A nanobody against an Actinomycetes TfoX N-terminal domain-containing protein

This site on a TfoX N-terminal domain-containing protein from Actinomycetes mixes acidic, basic and nonpolar side chains on a largely helical surface. A binder has to cover the greasy parts without stranding the neighbouring charges away from water.

Target sequence: MKAHNPHELLARLNEIAAGLPFEVTTRPMMGGFIGYADGKVFVSISSGGLGVKLLPADQERALARPGATRMRHSADQPYSKTYITLSDKDIADDDVLTEWLLLAAKTAPAPKPRKKS

Starting nanobody: QVQLQESGGGLVQAGGSLRLSCAASGRILSAAPMGWFRQAPGKEREFVAAVRYISGSTYYADSVKGRFTISRDNAKNTVFLQMNSLKPEDTAVYYCAGPLGPYSLTSAEDYDYWGKGTQVTVSS

Here is the predicted structure of the unmutated complex.
Amino acid sequence: MKAHNPHELLARLNEIAAGLPFEVTTRPMMGGFIGYADGKVFVSISSGGLGVKLLPADQERALARPGATRMRHSADQPYSKTYITLSDKDIADDDVLTEWLLLAAKTAPAPKPRKKS
Amino acid sequence: QVQLQESGGGLVQAGGSLRLSCAASGRILSAAPMGWFRQAPGKEREFVAAVRYISGSTYYADSVKGRFTISRDNAKNTVFLQMNSLKPEDTAVYYCAGPLGPYSLTSAEDYDYWGKGTQVTVSS
Repeated sequence: MKAHNPHELLARLNEIAAGLPFEVTTRPMMGGFIGYADGKVFVSISSGGLGVKLLPADQERALARPGATRMRHSADQPYSKTYITLSDKDIADDDVLTEWLLLAAKTAPAPKPRKKS
Repeated sequence: QVQLQESGGGLVQAGGSLRLSCAASGRILSAAPMGWFRQAPGKEREFVAAVRYISGSTYYADSVKGRFTISRDNAKNTVFLQMNSLKPEDTAVYYCAGPLGPYSLTSAEDYDYWGKGTQVTVSS
């Protein structure tokens, strides 16, 4: 996708989310959306793209992929320390997008196990 | 809690066959790629095969192409390795592994979860 419509990115996220092993919810923000995996923030959507929130070691490996960049809210703001914006190619690939979302959910706390007696 | 459990290893004569299974527990691995690695004594762990979740695409090391087949049953969260035409050099501990992230499927350092391993011994 050469230009990003945040609603199209949200629809793409929701399409993949149906098959994920955690609950994805989203909340509107100015210019886009914030996404949550089991209640923990893991993605950000804006006209600048879809970003995934990663641990530092995972960020280093993510930036080695072609087209991956640190997320920036606007040209006059610093780059995010934790969010990596995915390339359009990665967003369009069902396998690759799923794998990014699983990696981002690794940084979210797992839901508490159901109590069993 | 994520766990991987291999089974199906054993002793087999050269030319024989074995089928390994890996049962995955835990929600995060149910949609992840799955792979097999092996390690012979005194050697580094090496890639054998991997399979993706969505497309079902498969990947094999050159040394096993045409002899080994990886498959998965997503409903049972289980991956299999059918090993045919086994050779003594296939002798190793075989590990099931699951990565998180769209990195190399052939590099052990990109896999986050590992089973305990199952021994395969191929006698001449």

Numbering runs sequentially along each chain and follows no antibody scheme. All structures and outcomes here are computed, and none is confirmed by experiment.

At the start, the binder's CDR1 loop lies against the target's Pro21 and Leu102, CDR2 meets Asp95 and Glu99, and CDR3 reaches Arg61, Arg65 and Lys106. Each mutant is made from, and compared with, the best design so far, called the baseline.

Swapping serine 30 to arginine in CDR1 makes the modelled interaction stronger, and this mutant becomes the baseline. The serine only grazes target Pro21, and the arginine finds no steady partner. The benefit may be indirect, since binder Arg27 moves its hydrogen bonding from the backbone of target Pro21 to that of Ala108 and Pro109.

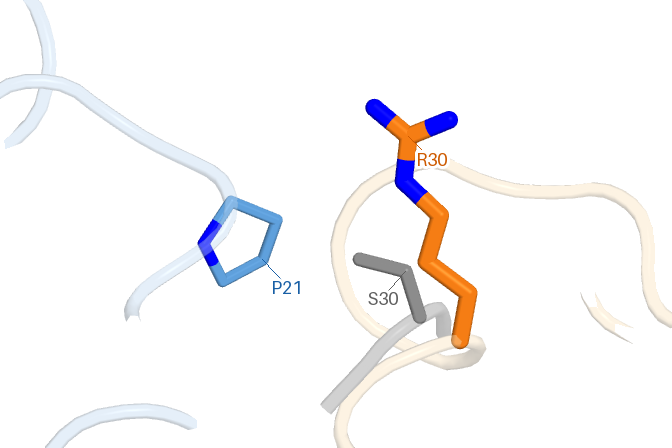
Serine 30 to arginine near target Pro21, with the old side chain gray, the new one orange and the target blue. Only one of the repeated predictions is pictured each time, with dashes for its possible hydrogen bonds; the text counts only contacts that most of the models share.

With alanine 31 to serine, the modelled interaction hardly changes and the baseline stays. Either small side chain rests against target Pro21 and Leu102, and the hydroxyl adds no hydrogen bond to the target.

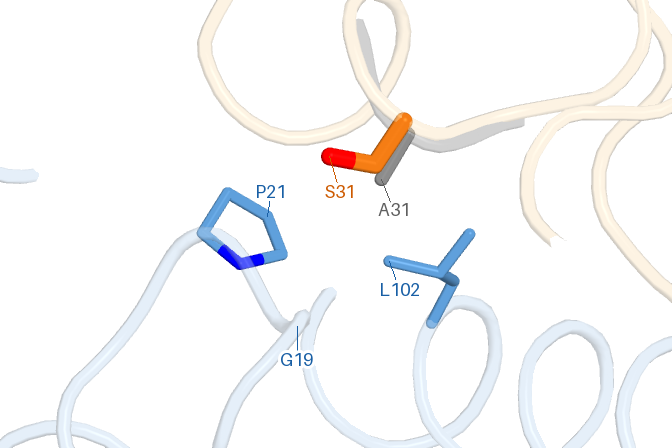
Alanine 31 to serine beside target Gly19, Pro21 and Leu102.

Tyrosine 111 to arginine in CDR3 weakens the modelled interaction and is dropped. Neither residue touches the target steadily. Binder Asp112 gains a salt bridge to target Lys106 while CDR1 contacts shift, but these changes offer no clear explanation.

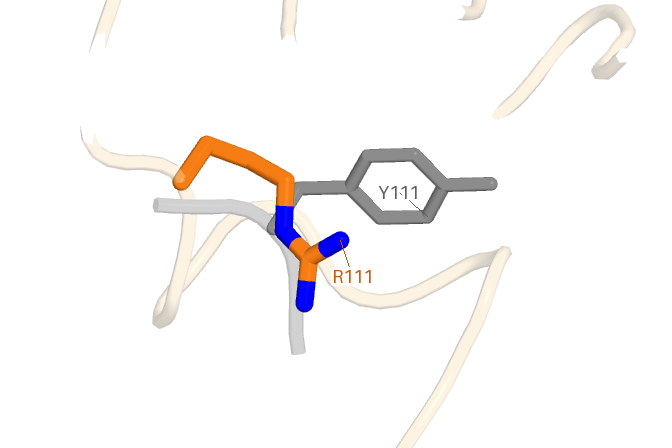
Tyrosine 111 to arginine, with no target residue near enough to draw.

A mutant combining isoleucine 54 to valine, tyrosine 103 to phenylalanine and aspartate 112 to asparagine gives a stronger modelled interaction, and all three swaps are kept. Where the CDR3 tyrosine touches only target Arg61, phenylalanine also reaches Ala62, Trp100 and Leu103, a patch that may suit a ring without a hydroxyl. In CDR2, Val54 adds a backbone hydrogen bond to target Asp95, while binder position 112 gives up a salt bridge to Arg61. No one swap can take the credit.

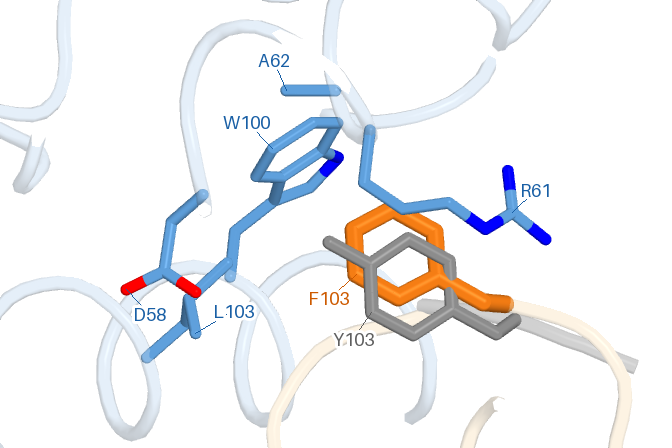
Tyrosine 103 to phenylalanine among target Arg61, Ala62, Trp100 and Leu103.

Proline 99 to leucine, serine 107 to arginine and aspartate 110 to tyrosine, all in CDR3, together strengthen the modelled interaction and enter the baseline. Position 110 trades a salt bridge with target Arg61 for packing and a backbone hydrogen bond to the same residue. The other two make no steady contact, though they could affect the loop's shape.

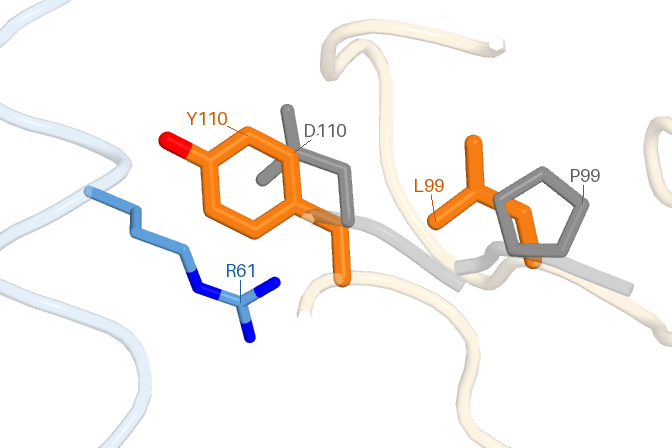
Aspartate 110 to tyrosine and proline 99 to leucine, with target Arg61.

When valine 54 to isoleucine, phenylalanine 103 to tyrosine and tyrosine 110 to aspartate are combined, the modelled interaction gets weaker, so the baseline stands. Position 54 keeps its contacts, but the ring at 103 loses target Ala62 and position 110 reverts to a salt bridge alone. This suggests that the cost lies in CDR3.

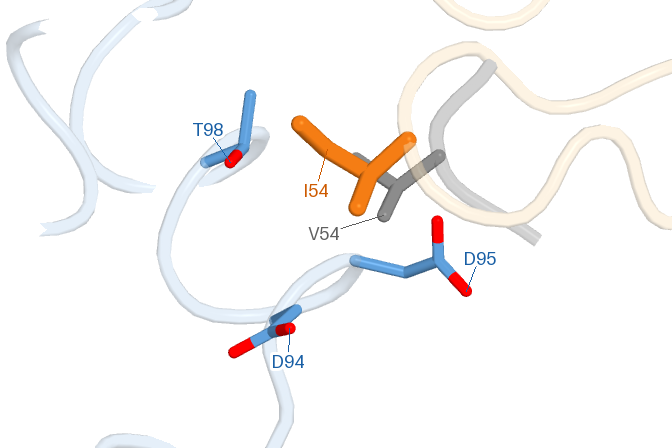
Valine 54 to isoleucine beside target Asp94, Asp95 and Thr98.

Isoleucine 28 to valine, leucine 100 to threonine and phenylalanine 103 to tryptophan yield a weaker modelled interaction and are set aside. The tryptophan adds target Arg65 and Trp100, the valine shifts from Ala105 to Leu102 and Lys106, and the threonine hydrogen-bonds to Lys106 but leaves Leu103. Binder Pro102 and Tyr110 also lose contacts, so the additions may come at the expense of the existing fit.

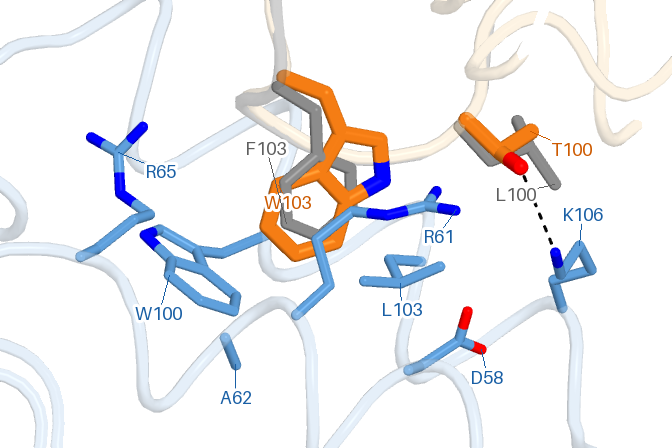
Phenylalanine 103 to tryptophan and leucine 100 to threonine, with target Arg61, Arg65, Trp100, Leu103 and Lys106.

Glycine 101 to leucine leaves the modelled interaction far weaker and is discarded. The glycine only brushes target Glu99 and Leu103, whereas leucine presses against Arg61, Trp100 and Leu103. Its CDR3 neighbours pay for this: Pro102 lets go of target Arg65, and Leu100 of target Lys106. The added bulk probably unseats the loop.

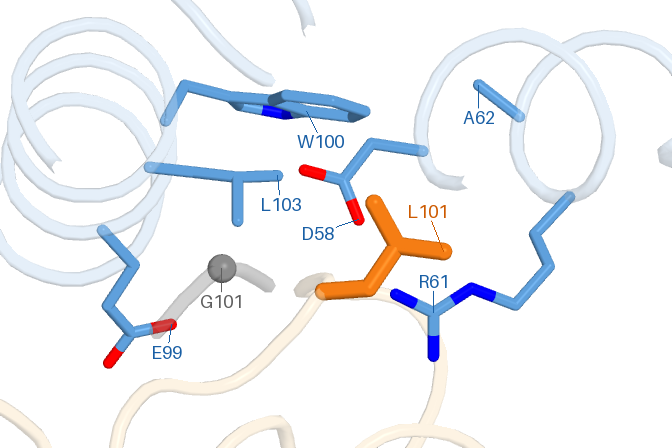
Glycine 101 to leucine among target Arg61, Glu99, Trp100 and Leu103.

With isoleucine 28 to phenylalanine, glycine 101 to alanine and tyrosine 110 to histidine, the modelled interaction weakens and nothing is kept. The phenylalanine adds target Phe22 and Lys106, and the alanine meets Leu103, but the histidine lacks the backbone hydrogen bond to Arg61. Even a methyl at 101 may disturb the loop, although this mutant does not isolate it.

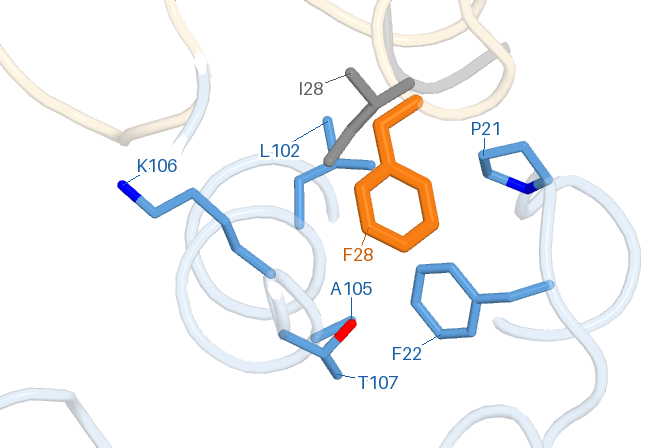
Isoleucine 28 to phenylalanine near target Phe22, Ala105 and Lys106.

Alanine 32 to leucine, serine 55 to arginine and leucine 100 to valine leave the modelled interaction about level, and the baseline is retained. The new leucine settles on target Leu102 and the arginine pairs with Asp93 and Asp95, while the shorter valine loses Lys106. Gains and losses may cancel.

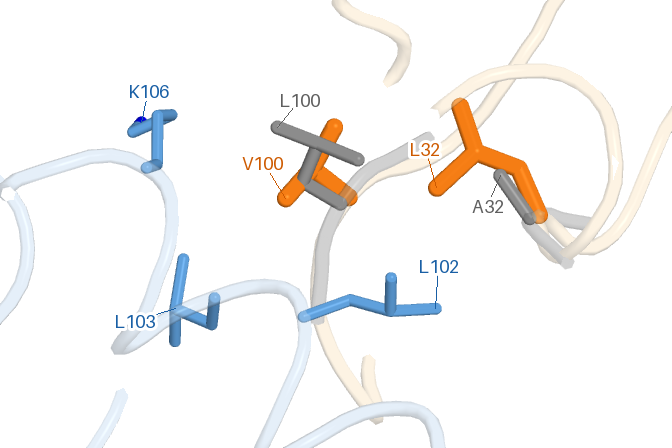
Leucine 100 to valine and alanine 32 to leucine, with target Leu102, Leu103 and Lys106.

In a mutant carrying arginine 52 to lysine, glycine 101 to leucine and asparagine 112 to serine, the modelled interaction is much weaker, and the swaps are dropped. Lysine preserves the salt bridge to target Glu99, and position 112 has little contact to lose. Leucine at 101 is the likely cause, given its effect alone and the renewed loss of packing between binder Pro102 and target Arg65.

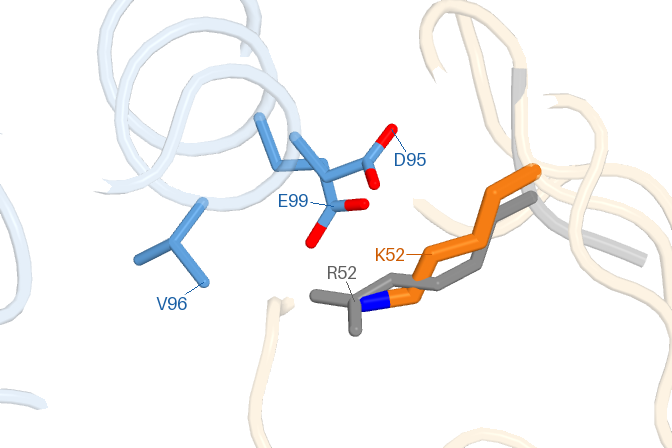
Arginine 52 to lysine beside target Asp95, Val96 and Glu99.

Serine 55 to asparagine in CDR2 makes little difference to the modelled interaction and is not adopted. Both polar residues hydrogen-bond to target Asp95 in the same ways, and asparagine's extra packing there brings no evident benefit.

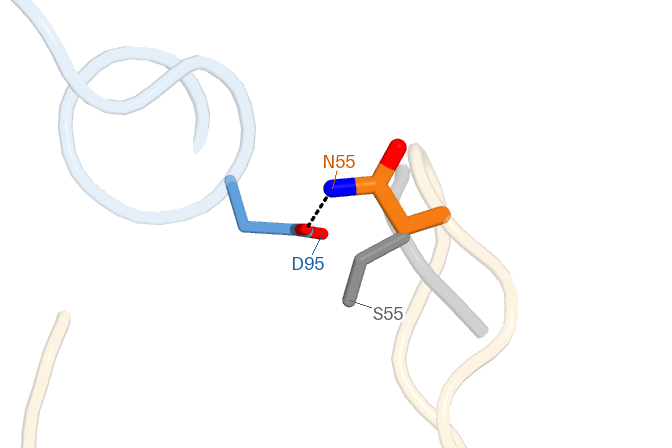
Serine 55 to asparagine beside target Asp95.

After tyrosine 110 to glutamate, the modelled interaction is much the same, and tyrosine stays. Glutamate replaces packing on target Arg61 with a salt bridge but keeps the backbone hydrogen bond. Aspartate and histidine lack that bond in their weaker combinations, so it may matter more than the ring.

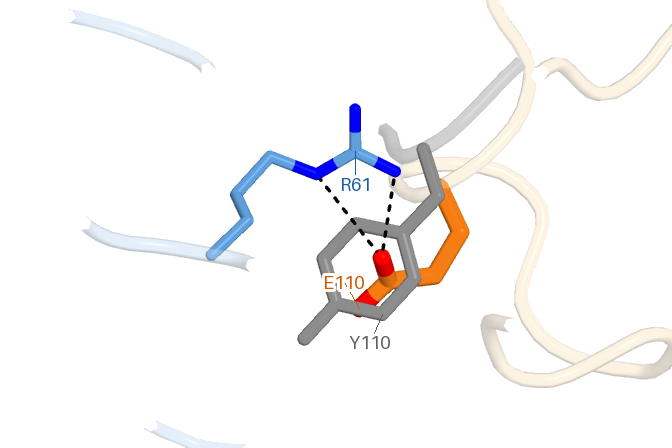
Tyrosine 110 to glutamate beside target Arg61.

Phenylalanine 103 to leucine weakens the modelled interaction, so the ring remains. The smaller side chain holds target Arg61 but loses Ala62 and Leu103, and binder Tyr110 loses its backbone hydrogen bond. Leucine seems too small to span this patch.

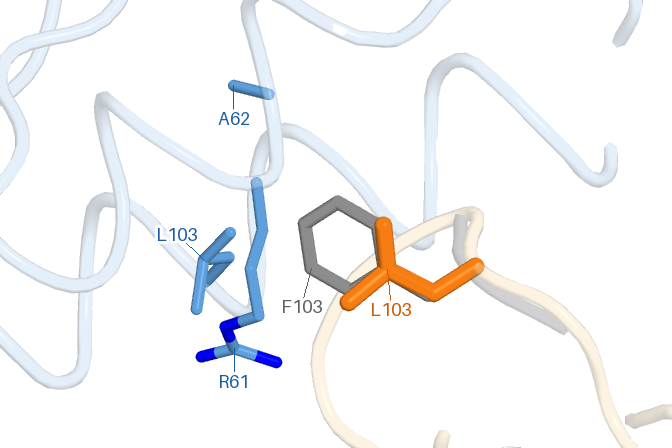
Phenylalanine 103 to leucine, with target Arg61, Ala62 and Leu103.

Combining arginine 52 to histidine, serine 55 to arginine and leucine 100 to valine leaves the modelled interaction essentially unchanged, and the baseline holds. Histidine meets target Glu99 with a hydrogen bond in place of a salt bridge, and valine lies against Leu102, Leu103 and Lys106. The new arginine's salt bridges to target Asp93 and Asp95 may offset any loss.

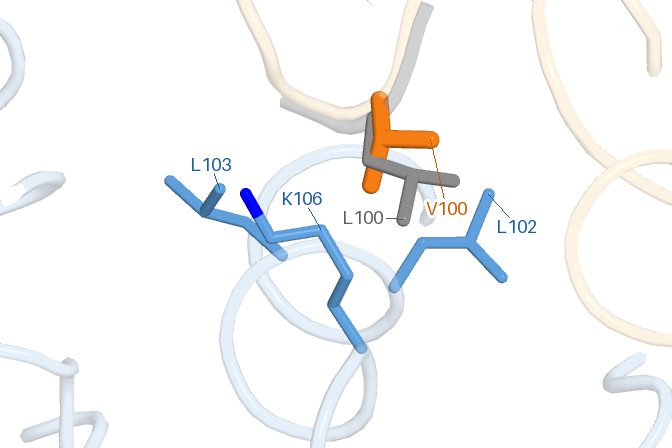
Leucine 100 to valine beside target Leu102, Leu103 and Lys106.

Arginine 52 to tyrosine, serine 55 to asparagine and proline 102 to phenylalanine make the modelled interaction far weaker and are rejected. The mutant cannot be placed reliably on the target, so its contacts are unknown. Asparagine is tolerated alone, so suspicion falls on losing the arginine's salt bridge to target Glu99, the proline's fit against Arg65, Val96, Glu99 and Trp100, or both.

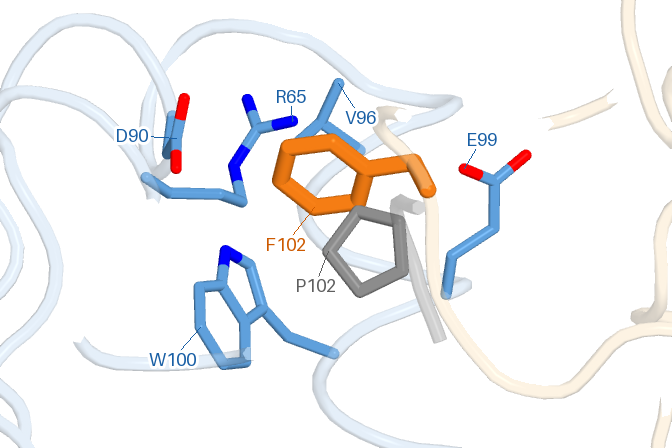
Proline 102 to phenylalanine, laid onto the baseline's pose, with target Arg65, Val96, Glu99 and Trp100.

The best design carries Arg30, Val54, Leu99, Phe103, Arg107, Tyr110 and Asn112. Its modelled interaction is far stronger than that of the starting nanobody, and its interface is predicted with confidence.

Final sequence: QVQLQESGGGLVQAGGSLRLSCAASGRILRAAPMGWFRQAPGKEREFVAAVRYVSGSTYYADSVKGRFTISRDNAKNTVFLQMNSLKPEDTAVYYCAGLLGPFSLTRAEYYNYWGKGTQVTVSS

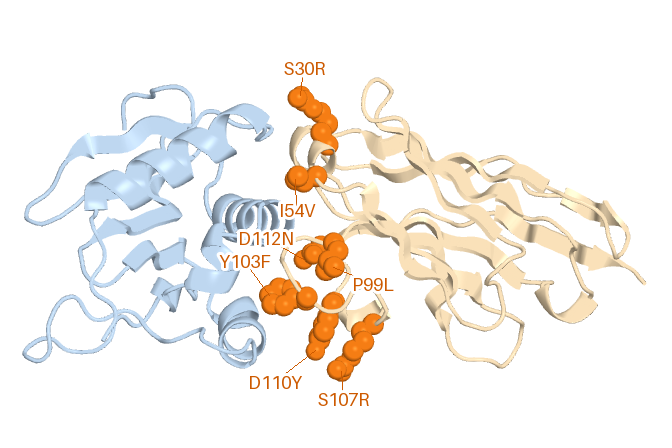
The final complex, with the target pale blue, the binder pale orange and side chains that differ from the start as orange spheres.

The predictions favor a closely seated CDR3, with glycine at 101, proline at 102 against target Arg65, and phenylalanine at 103 across target Arg61, Ala62 and Leu103. Binder position 110 can be tyrosine or glutamate, both of which keep the backbone hydrogen bond to Arg61. In CDR2, they favor hydrogen-bond donors at 52 and 55 facing target Glu99 and Asp95, with an aliphatic residue at 54. In CDR1, a small side chain at 31 suffices against target Pro21 and Leu102. The clearest things to avoid are bulk at binder position 101 and loss of the ring at 103. Replacing Arg52 and Pro102 together with aromatic residues also fares badly, and extra contacts bring no predicted gain when they displace this loop.